Target, peptide ABC transporter substrate-binding protein: MINYMVEIIYSEKISEVENMLKIENIQYEFTSRDGFIFFGFYDMTDAYRFETLCSDEKIRFKRI

Starting minibinder: SLSSPAARLRRAELFDELRRRADALAADVPDDDSEAHIDIALEVYTEINAGLETELDGKLARLAVYDLYDAIKREGEEARRRREQQ

Predicted complex (target, then binder):
Amino acid sequence: MINYMVEIIYSEKISEVENMLKIENIQYEFTSRDGFIFFGFYDMTDAYRFETLCSDEKIRFKRI
Amino acid sequence: SLSSPAARLRRAELFDELRRRADALAADVPDDDSEAHIDIALEVYTEINAGLETELDGKLARLAVYDLYDAIKREGEEARRRREQQ
Repeated sequence: MINYMVEIIYSEKISEVENMLKIENIQYEFTSRDGFIFFGFYDMTDAYRFETLCSDEKIRFKRI
Repeated sequence: SLSSPAARLRRAELFDELRRRADALAADVPDDDSEAHIDIALEVYTEINAGLETELDGKLARLAVYDLYDAIKREGEEARRRREQQ
């Protein structure tokens, strides 16, 4: 599983990314704790699509 | 629409531009290092997308870079297989 961490400050923009992930039928895990949002992807291609969507929304992320 | 003949042609044009620029920047990157190639493709996509004037072109560019990620992944797998067979 390929994991990403995003600050909660981006929560509104993250809703748009989630909408796009659902439209593209990408399976992902979602957890929120301690001021951060965590995304998990099972496939490398899906993870790179997530990075592309974040870039479009100007969301900073960290692969962990 | 994203499926029209004009849209398919435009997506292919964007793919070709993305590929050409990414290959030039990745000249020193090993063929089996798919992640480095994809990181470069994403950087090129970001630069191209910033210059696009319509929402439709932006969507087509995103689909084109997805196509490029798939191509890079397949090529990296092929390159790894060739090295392991030698």

All structures and effects below were predicted by computation, and none was measured in a lab.

## Variant 1: Tyr66Asp

Binder Tyr66, on helix 3, hydrogen-bonded to target Glu24 and lay against Glu24, Arg49 and Thr52. Tyr66Asp was predicted to destabilize the complex severely, and the starting sequence remained the working design. No reliable binding mode emerged. Aspartate probably offered too little nonpolar surface, and its charge may have repelled target Glu24.

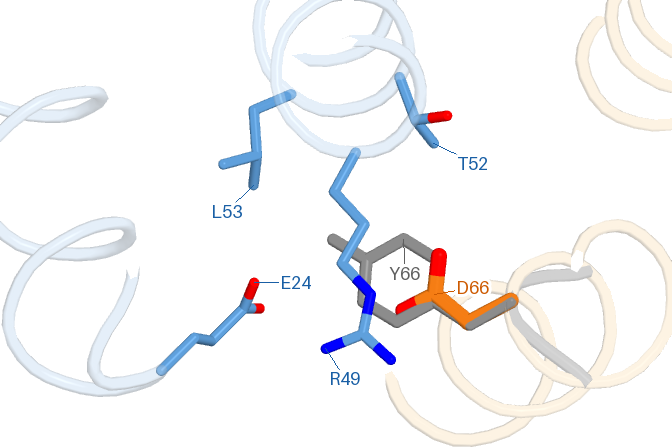
Tyr66Asp laid onto the earlier pose, with the old side chain gray, the new one orange, and target Glu24, Arg49, Thr52 and Leu53 blue. Throughout, dashed lines are the polar contacts of just the one model drawn; the text follows the consensus of the predictions, so the two can differ.

## Variant 2: Glu35Val

On helix 2, binder Glu35 rested on target Met44 and formed a salt bridge with Arg63. Glu35Val left predicted affinity about the same and was not kept. Valine only grazed target Met44, Tyr48 and Arg63, suggesting that the salt bridge contributed little.

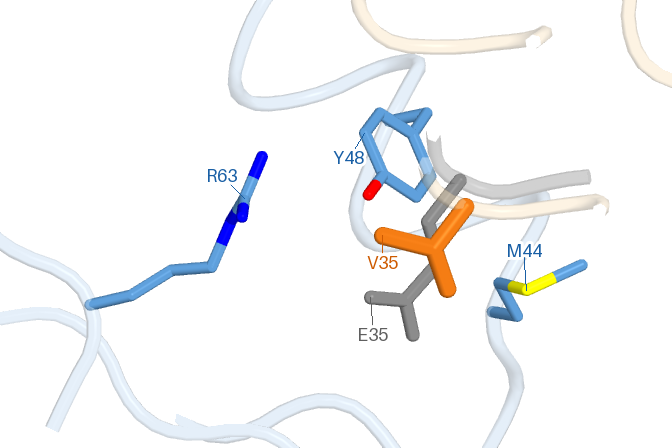
Glu35Val with target Met44, Tyr48 and Arg63.

## Variant 3: Leu9Arg and Asn49Arg

Arginine replaced binder Leu9 on helix 1, which had no consistent target contact, and Asn49 on helix 2, which brushed target Asp56. Predicted affinity increased, and both edits entered the working design. Neither arginine gained a firm contact, and binder Glu35 lost its salt bridge to target Arg63. Added positive charge may have suited this acidic target surface, but the contacts did not explain the gain, and neither edit could be credited alone.

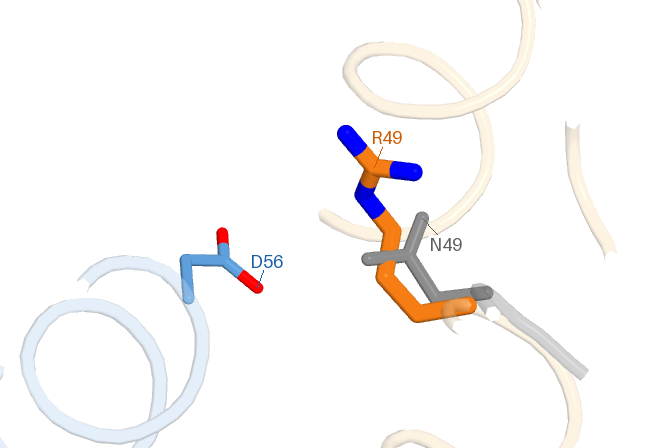
Asn49Arg with target Asp56.

## Variant 4: Thr46Lys

Binder Thr46, on helix 2, made only marginal contact with target Ser55 in the working design. Thr46Lys was predicted to stabilize the complex and was carried forward. Lysine also just skimmed Ser55. Elsewhere, binder Asp39 gained a hydrogen bond and packing with target Tyr48 and no longer sat near the like-charged Glu51, while binder Lys73 met target Met44. The benefit may therefore have been indirect.

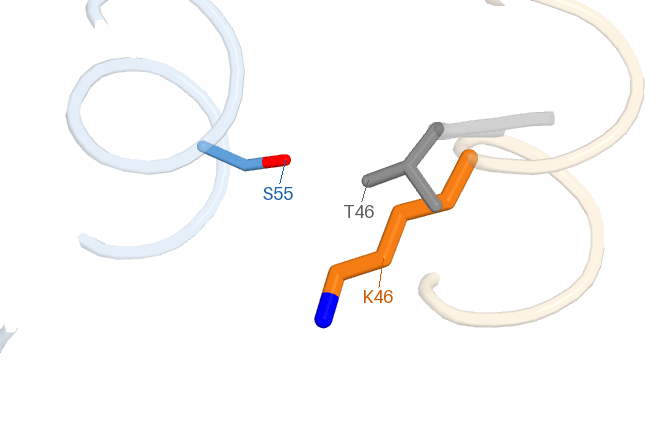
Thr46Lys with target Ser55.

## Variant 5: Tyr45Phe

Binder Tyr45, on helix 2, lay against target Thr52 and Asp56 and hydrogen-bonded to the latter. With Tyr45Phe, predicted affinity decreased sharply, and the edit was dropped. Phenylalanine kept only the Thr52 contact, and binder Tyr66 and Lys73 lost some packing. Because the edit removed just a hydroxyl, the hydrogen bond was probably important. A new salt bridge from binder Arg49 to target Asp56 did not compensate.

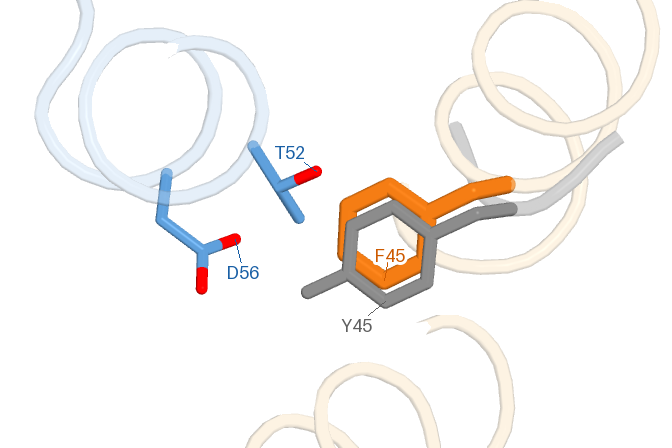
Tyr45Phe with target Thr52 and Asp56.

## Variant 6: Tyr66Thr

Tyr66Thr put a small, neutral side chain in place of the binder ring that spanned target Glu24, Arg49 and Thr52. The variant was expected to be a much weaker binder and was set aside. It could not be placed on the target with confidence. Since threonine is uncharged, lost bulk offered a likely explanation for both this result and that of Tyr66Asp.

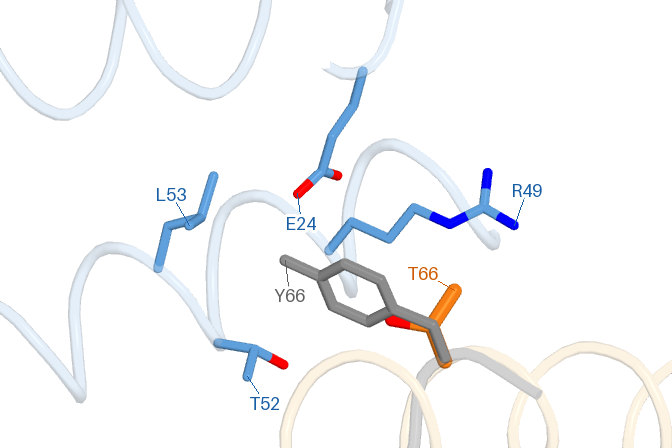
Tyr66Thr laid onto the earlier pose, with target Glu24, Arg49, Thr52 and Leu53.

## Variant 7: Ile38Met

Binder Ile38, on helix 2, sat against target Tyr48. Ile38Met increased predicted affinity and joined the working design. Methionine reached both target Met44 and Tyr48. Binder Glu35 gained a backbone hydrogen bond with Tyr48, and both it and binder Asp39 formed salt bridges with target Arg63, although binder Lys73 lost touch with Met44. The longer, unbranched side chain may have helped this part of the helix settle onto the target.

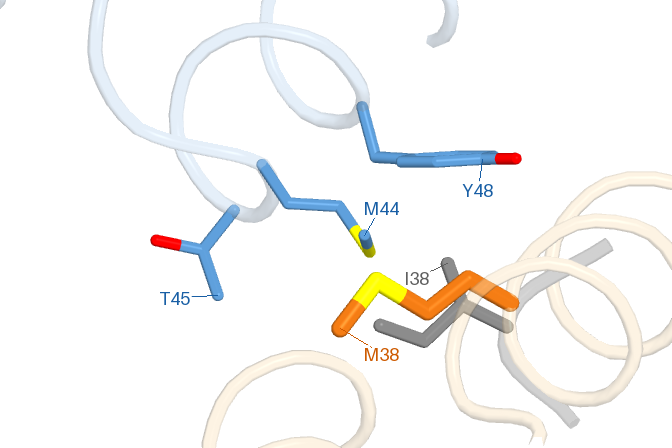
Ile38Met with target Met44, Thr45 and Tyr48.

## Variant 8: Glu35Ala and Asp39Pro

Alanine and proline replaced binder Glu35 and Asp39, two helix 2 residues that hydrogen-bonded with target Tyr48 and paired with Arg63. The predicted stability of the complex hardly changed, and neither edit was kept. Ala35 lightly touched target Met44 and Tyr48, while Pro39 and binder Leu42 packed against Tyr48. Both salt bridges appeared dispensable.

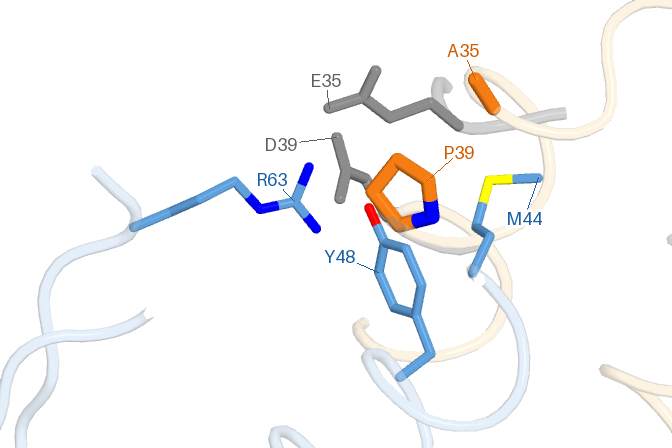
Glu35Ala and Asp39Pro with target Met44, Tyr48 and Arg63.

## Variant 9: Glu35Leu

Glu35Leu introduced a nonpolar side chain where the binder contacted target Met44, Tyr48 and Arg63. This variant was expected to bind about as well as the working design, which was retained. Leucine lost the salt bridge but leaned on Tyr48 and preserved the backbone hydrogen bond. Such a bond needs no particular binder side chain, which may partly explain the tolerance.

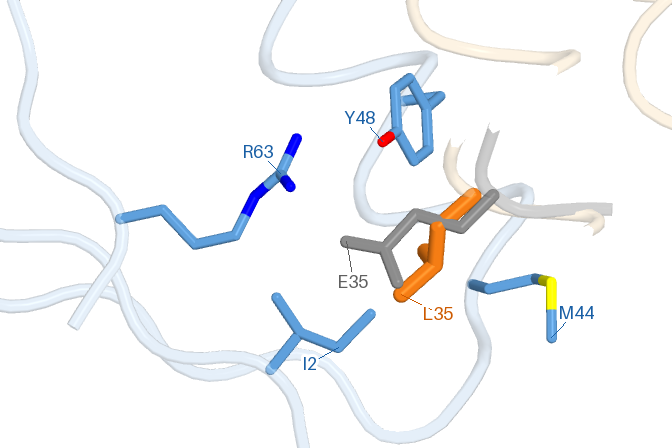
Glu35Leu with target Ile2, Met44, Tyr48 and Arg63.

## Variant 10: Asp70Lys

Asp70Lys reversed the charge of a binder helix 3 residue that formed a salt bridge with target Arg49. Predicted affinity held roughly steady, and the edit was not adopted. Lysine made only glancing contact with target Thr45, and binder Glu35 and Leu42 lost some packing. The original ion pair apparently added little.

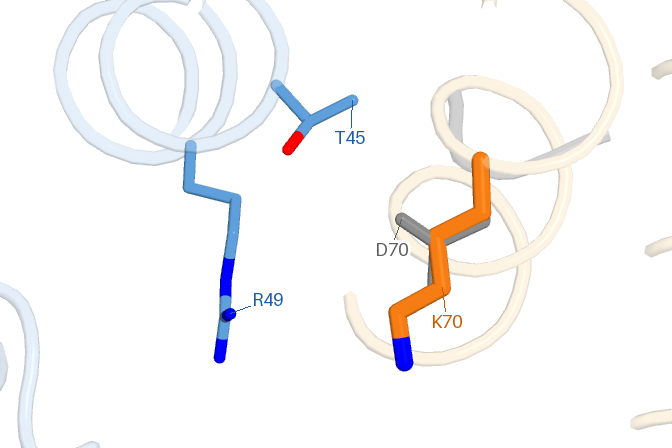
Asp70Lys with target Thr45 and Arg49.

## Variant 11: Met38Phe

Binder Met38 lay across target Met44 and Tyr48. Met38Phe was predicted to leave the complex about as stable, so methionine stayed. The ring kept both contacts and added target Thr45, but binder Glu35 lost its packing and backbone hydrogen bond, and binder Asp39 its salt bridge. Gains and losses may have cancelled.

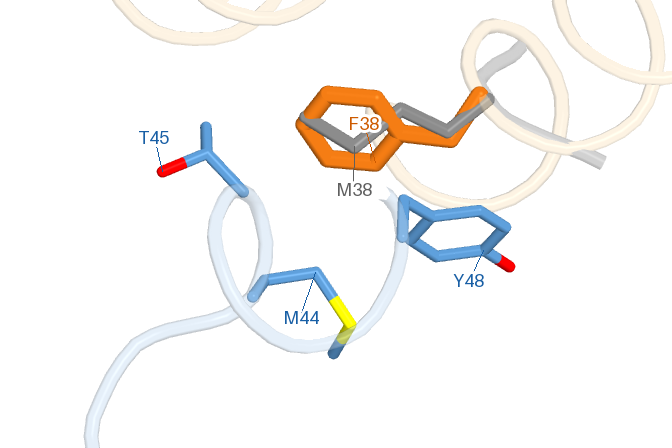
Met38Phe with target Met44, Thr45 and Tyr48.

## Variant 12: Asp39Tyr and Tyr66Leu

Binder Asp39 engaged target Tyr48 and Arg63, while binder Tyr66 engaged target Glu24, Arg49 and Thr52. Together, Asp39Tyr and Tyr66Leu had little effect on predicted affinity and were not carried forward. Tyr39 rested on target Tyr48 and Leu66 on target Arg49, and binder Glu35 and Met38 gained packing. A sizeable nonpolar residue may suffice at position 66 without the hydrogen bond to Glu24, although Asp39Tyr could have masked a loss.

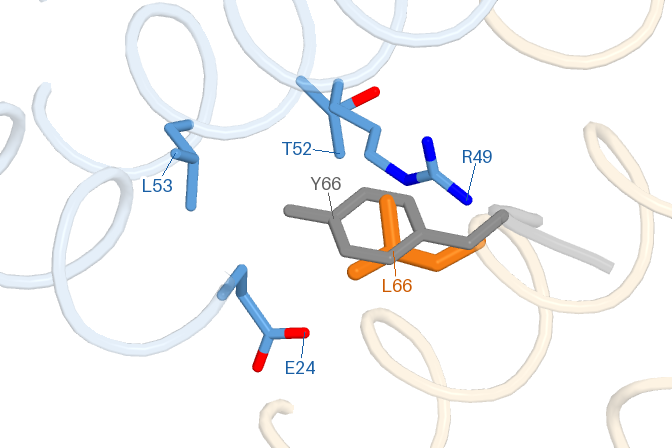
Tyr66Leu with target Glu24, Arg49, Thr52 and Leu53.

## Variant 13: Leu42Met and Arg49His

On helix 2, binder Leu42 contacted target Glu51 and Thr52, and binder Arg49 grazed target Asp56. Combining Leu42Met with Arg49His was expected to give a weaker binder, and the pair was discarded. Met42 exchanged target Thr52 for Tyr48, while His49 still only brushed Asp56. Either the shifted packing or the reduced positive charge could have been responsible.

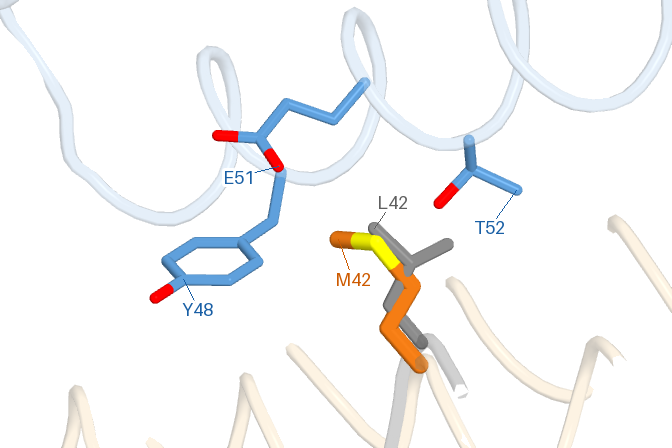
Leu42Met with target Tyr48, Glu51 and Thr52.

## Variant 14: Arg62Tyr and Tyr69Leu

On helix 3, binder Arg62 lay along target Thr52 and Leu53 and formed a salt bridge with Asp56. Binder Tyr69 covered target Tyr48 and Arg49 and hydrogen-bonded to Thr52. Arg62Tyr with Tyr69Leu was predicted to destabilize the complex greatly, and the working design stood. No dependable arrangement emerged. Lost polar contacts were a plausible cause, but the two effects could not be separated.

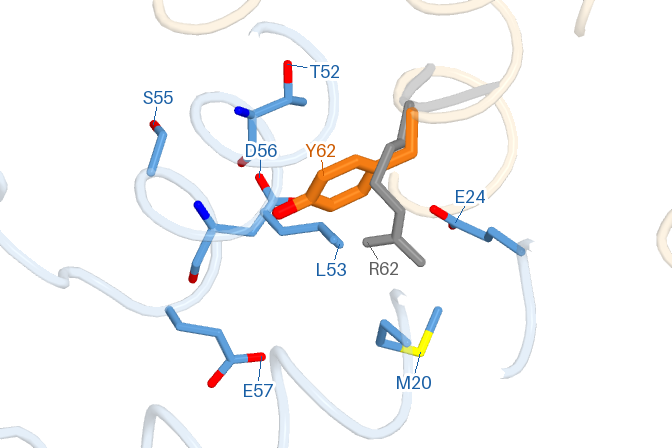
Arg62Tyr laid onto the earlier pose, with target Met20, Glu24, Thr52, Leu53, Ser55, Asp56 and Glu57.

## Variant 15: Arg62Val

Arg62Val changed only the binder arginine that contacted target Thr52, Leu53 and Asp56. Predicted affinity decreased steeply, so arginine was retained. The modelled placement was uncertain. Short, uncharged valine probably supplied neither the reach for packing nor a partner for Asp56.

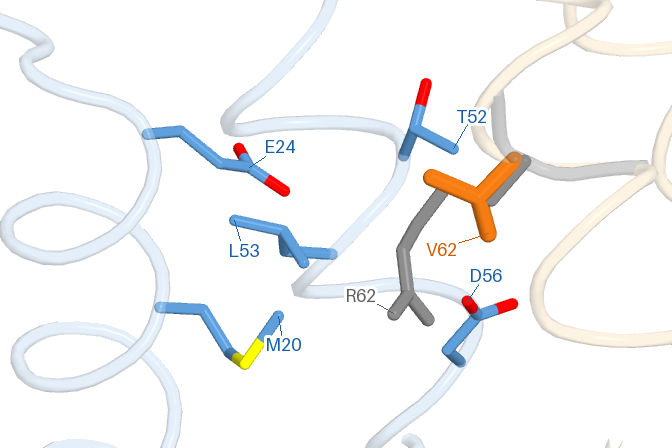
Arg62Val laid onto the earlier pose, with target Met20, Glu24, Thr52, Leu53 and Asp56.

## Variant 16: Asp39Asn and Val65Asn

Asparagine replaced binder Asp39, which contacted target Tyr48 and Arg63, and binder Val65 on helix 3, which scarcely reached target Thr52. A far weaker binder was expected, and neither edit was kept. No trustworthy contacts could be read. Position 39 had tolerated other replacements, so suspicion fell on Val65Asn, which might have disturbed nonpolar packing, but it was not tested alone.

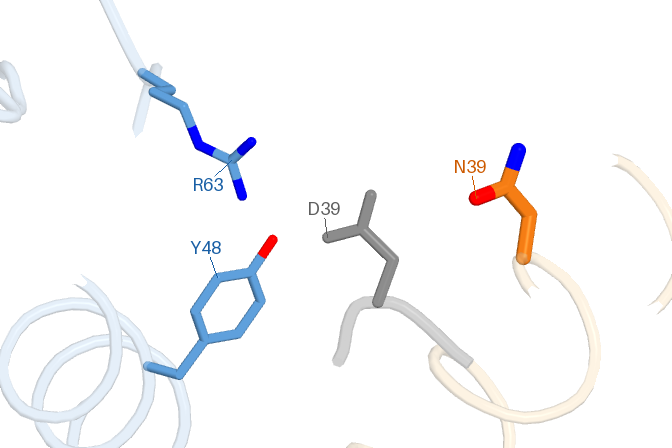
Asp39Asn laid onto the earlier pose, with target Tyr48 and Arg63.

## Variant 17: Tyr66Asp and Tyr69Gln

Tyr66Asp and Tyr69Gln removed two binder rings that together covered target Glu24, Tyr48, Arg49 and Thr52. The pair was predicted to destabilize the complex strongly and was rejected. No well-defined complex resulted, probably because too much packing was lost. Tyr66Asp had already been highly damaging alone, so the effect of Tyr69Gln remained unknown.

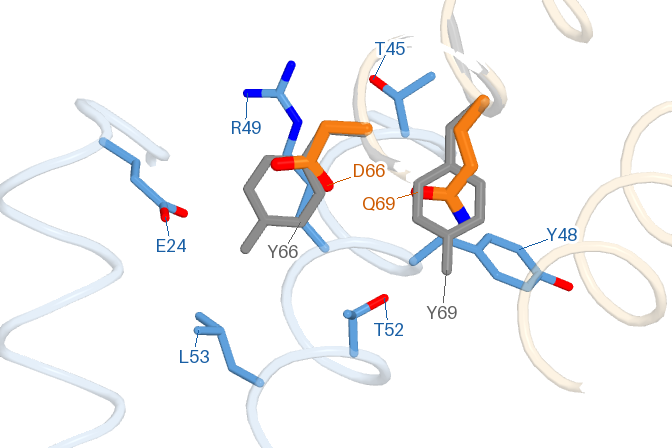
Tyr66Asp and Tyr69Gln laid onto the earlier pose, with target Glu24, Thr45, Tyr48, Arg49, Thr52 and Leu53.

## The resulting design

The best design overall carried Leu9Arg, Ile38Met, Thr46Lys and Asn49Arg. Its interface was predicted with confidence, and it was expected to be a much stronger binder than the starting design.

Final sequence: SLSSPAARRRRAELFDELRRRADALAADVPDDDSEAHMDIALEVYKEIRAGLETELDGKLARLAVYDLYDAIKREGEEARRRREQQ

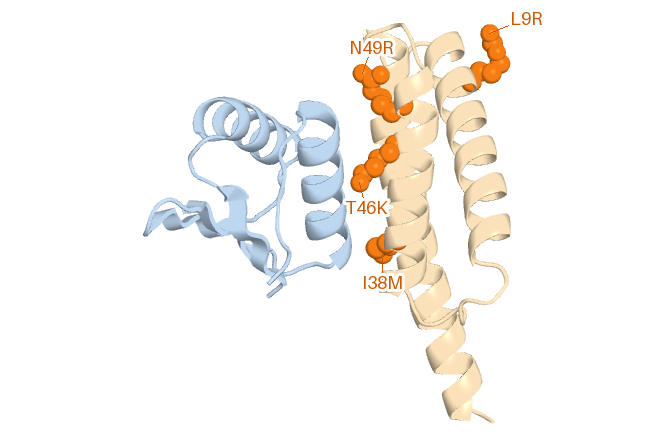
The final complex, with the target pale blue, the binder pale orange, and side chains that differ from the start as orange spheres.

## What the predictions favored

The predictions favored a binder whose helices 2 and 3 gripped the target helix around Tyr48, Thr52 and Asp56. Single edits pointed to three binder anchors: a tyrosine at 45 to hydrogen-bond with target Asp56, a long, positive arginine at 62 to pair with that same aspartate, and a bulky side chain at 66 to pack against target Arg49. Tyrosine served at 66, as did leucine in one paired variant. Keeping binder Leu42, Val65 and Tyr69 also looked prudent, though the evidence came only from paired edits.

Near target Met44 and Tyr48, binder position 38 favored methionine over isoleucine, with phenylalanine about equal to methionine. Lysine at 46 and the arginine pair at 9 and 49 raised predicted affinity without firm contacts of their own. Binder positions 35, 39 and 70 could give up their salt bridges at little predicted cost. The clearest changes to avoid were removing the hydroxyl at 45, putting a short, uncharged residue at 62, and placing a small polar or acidic residue at 66.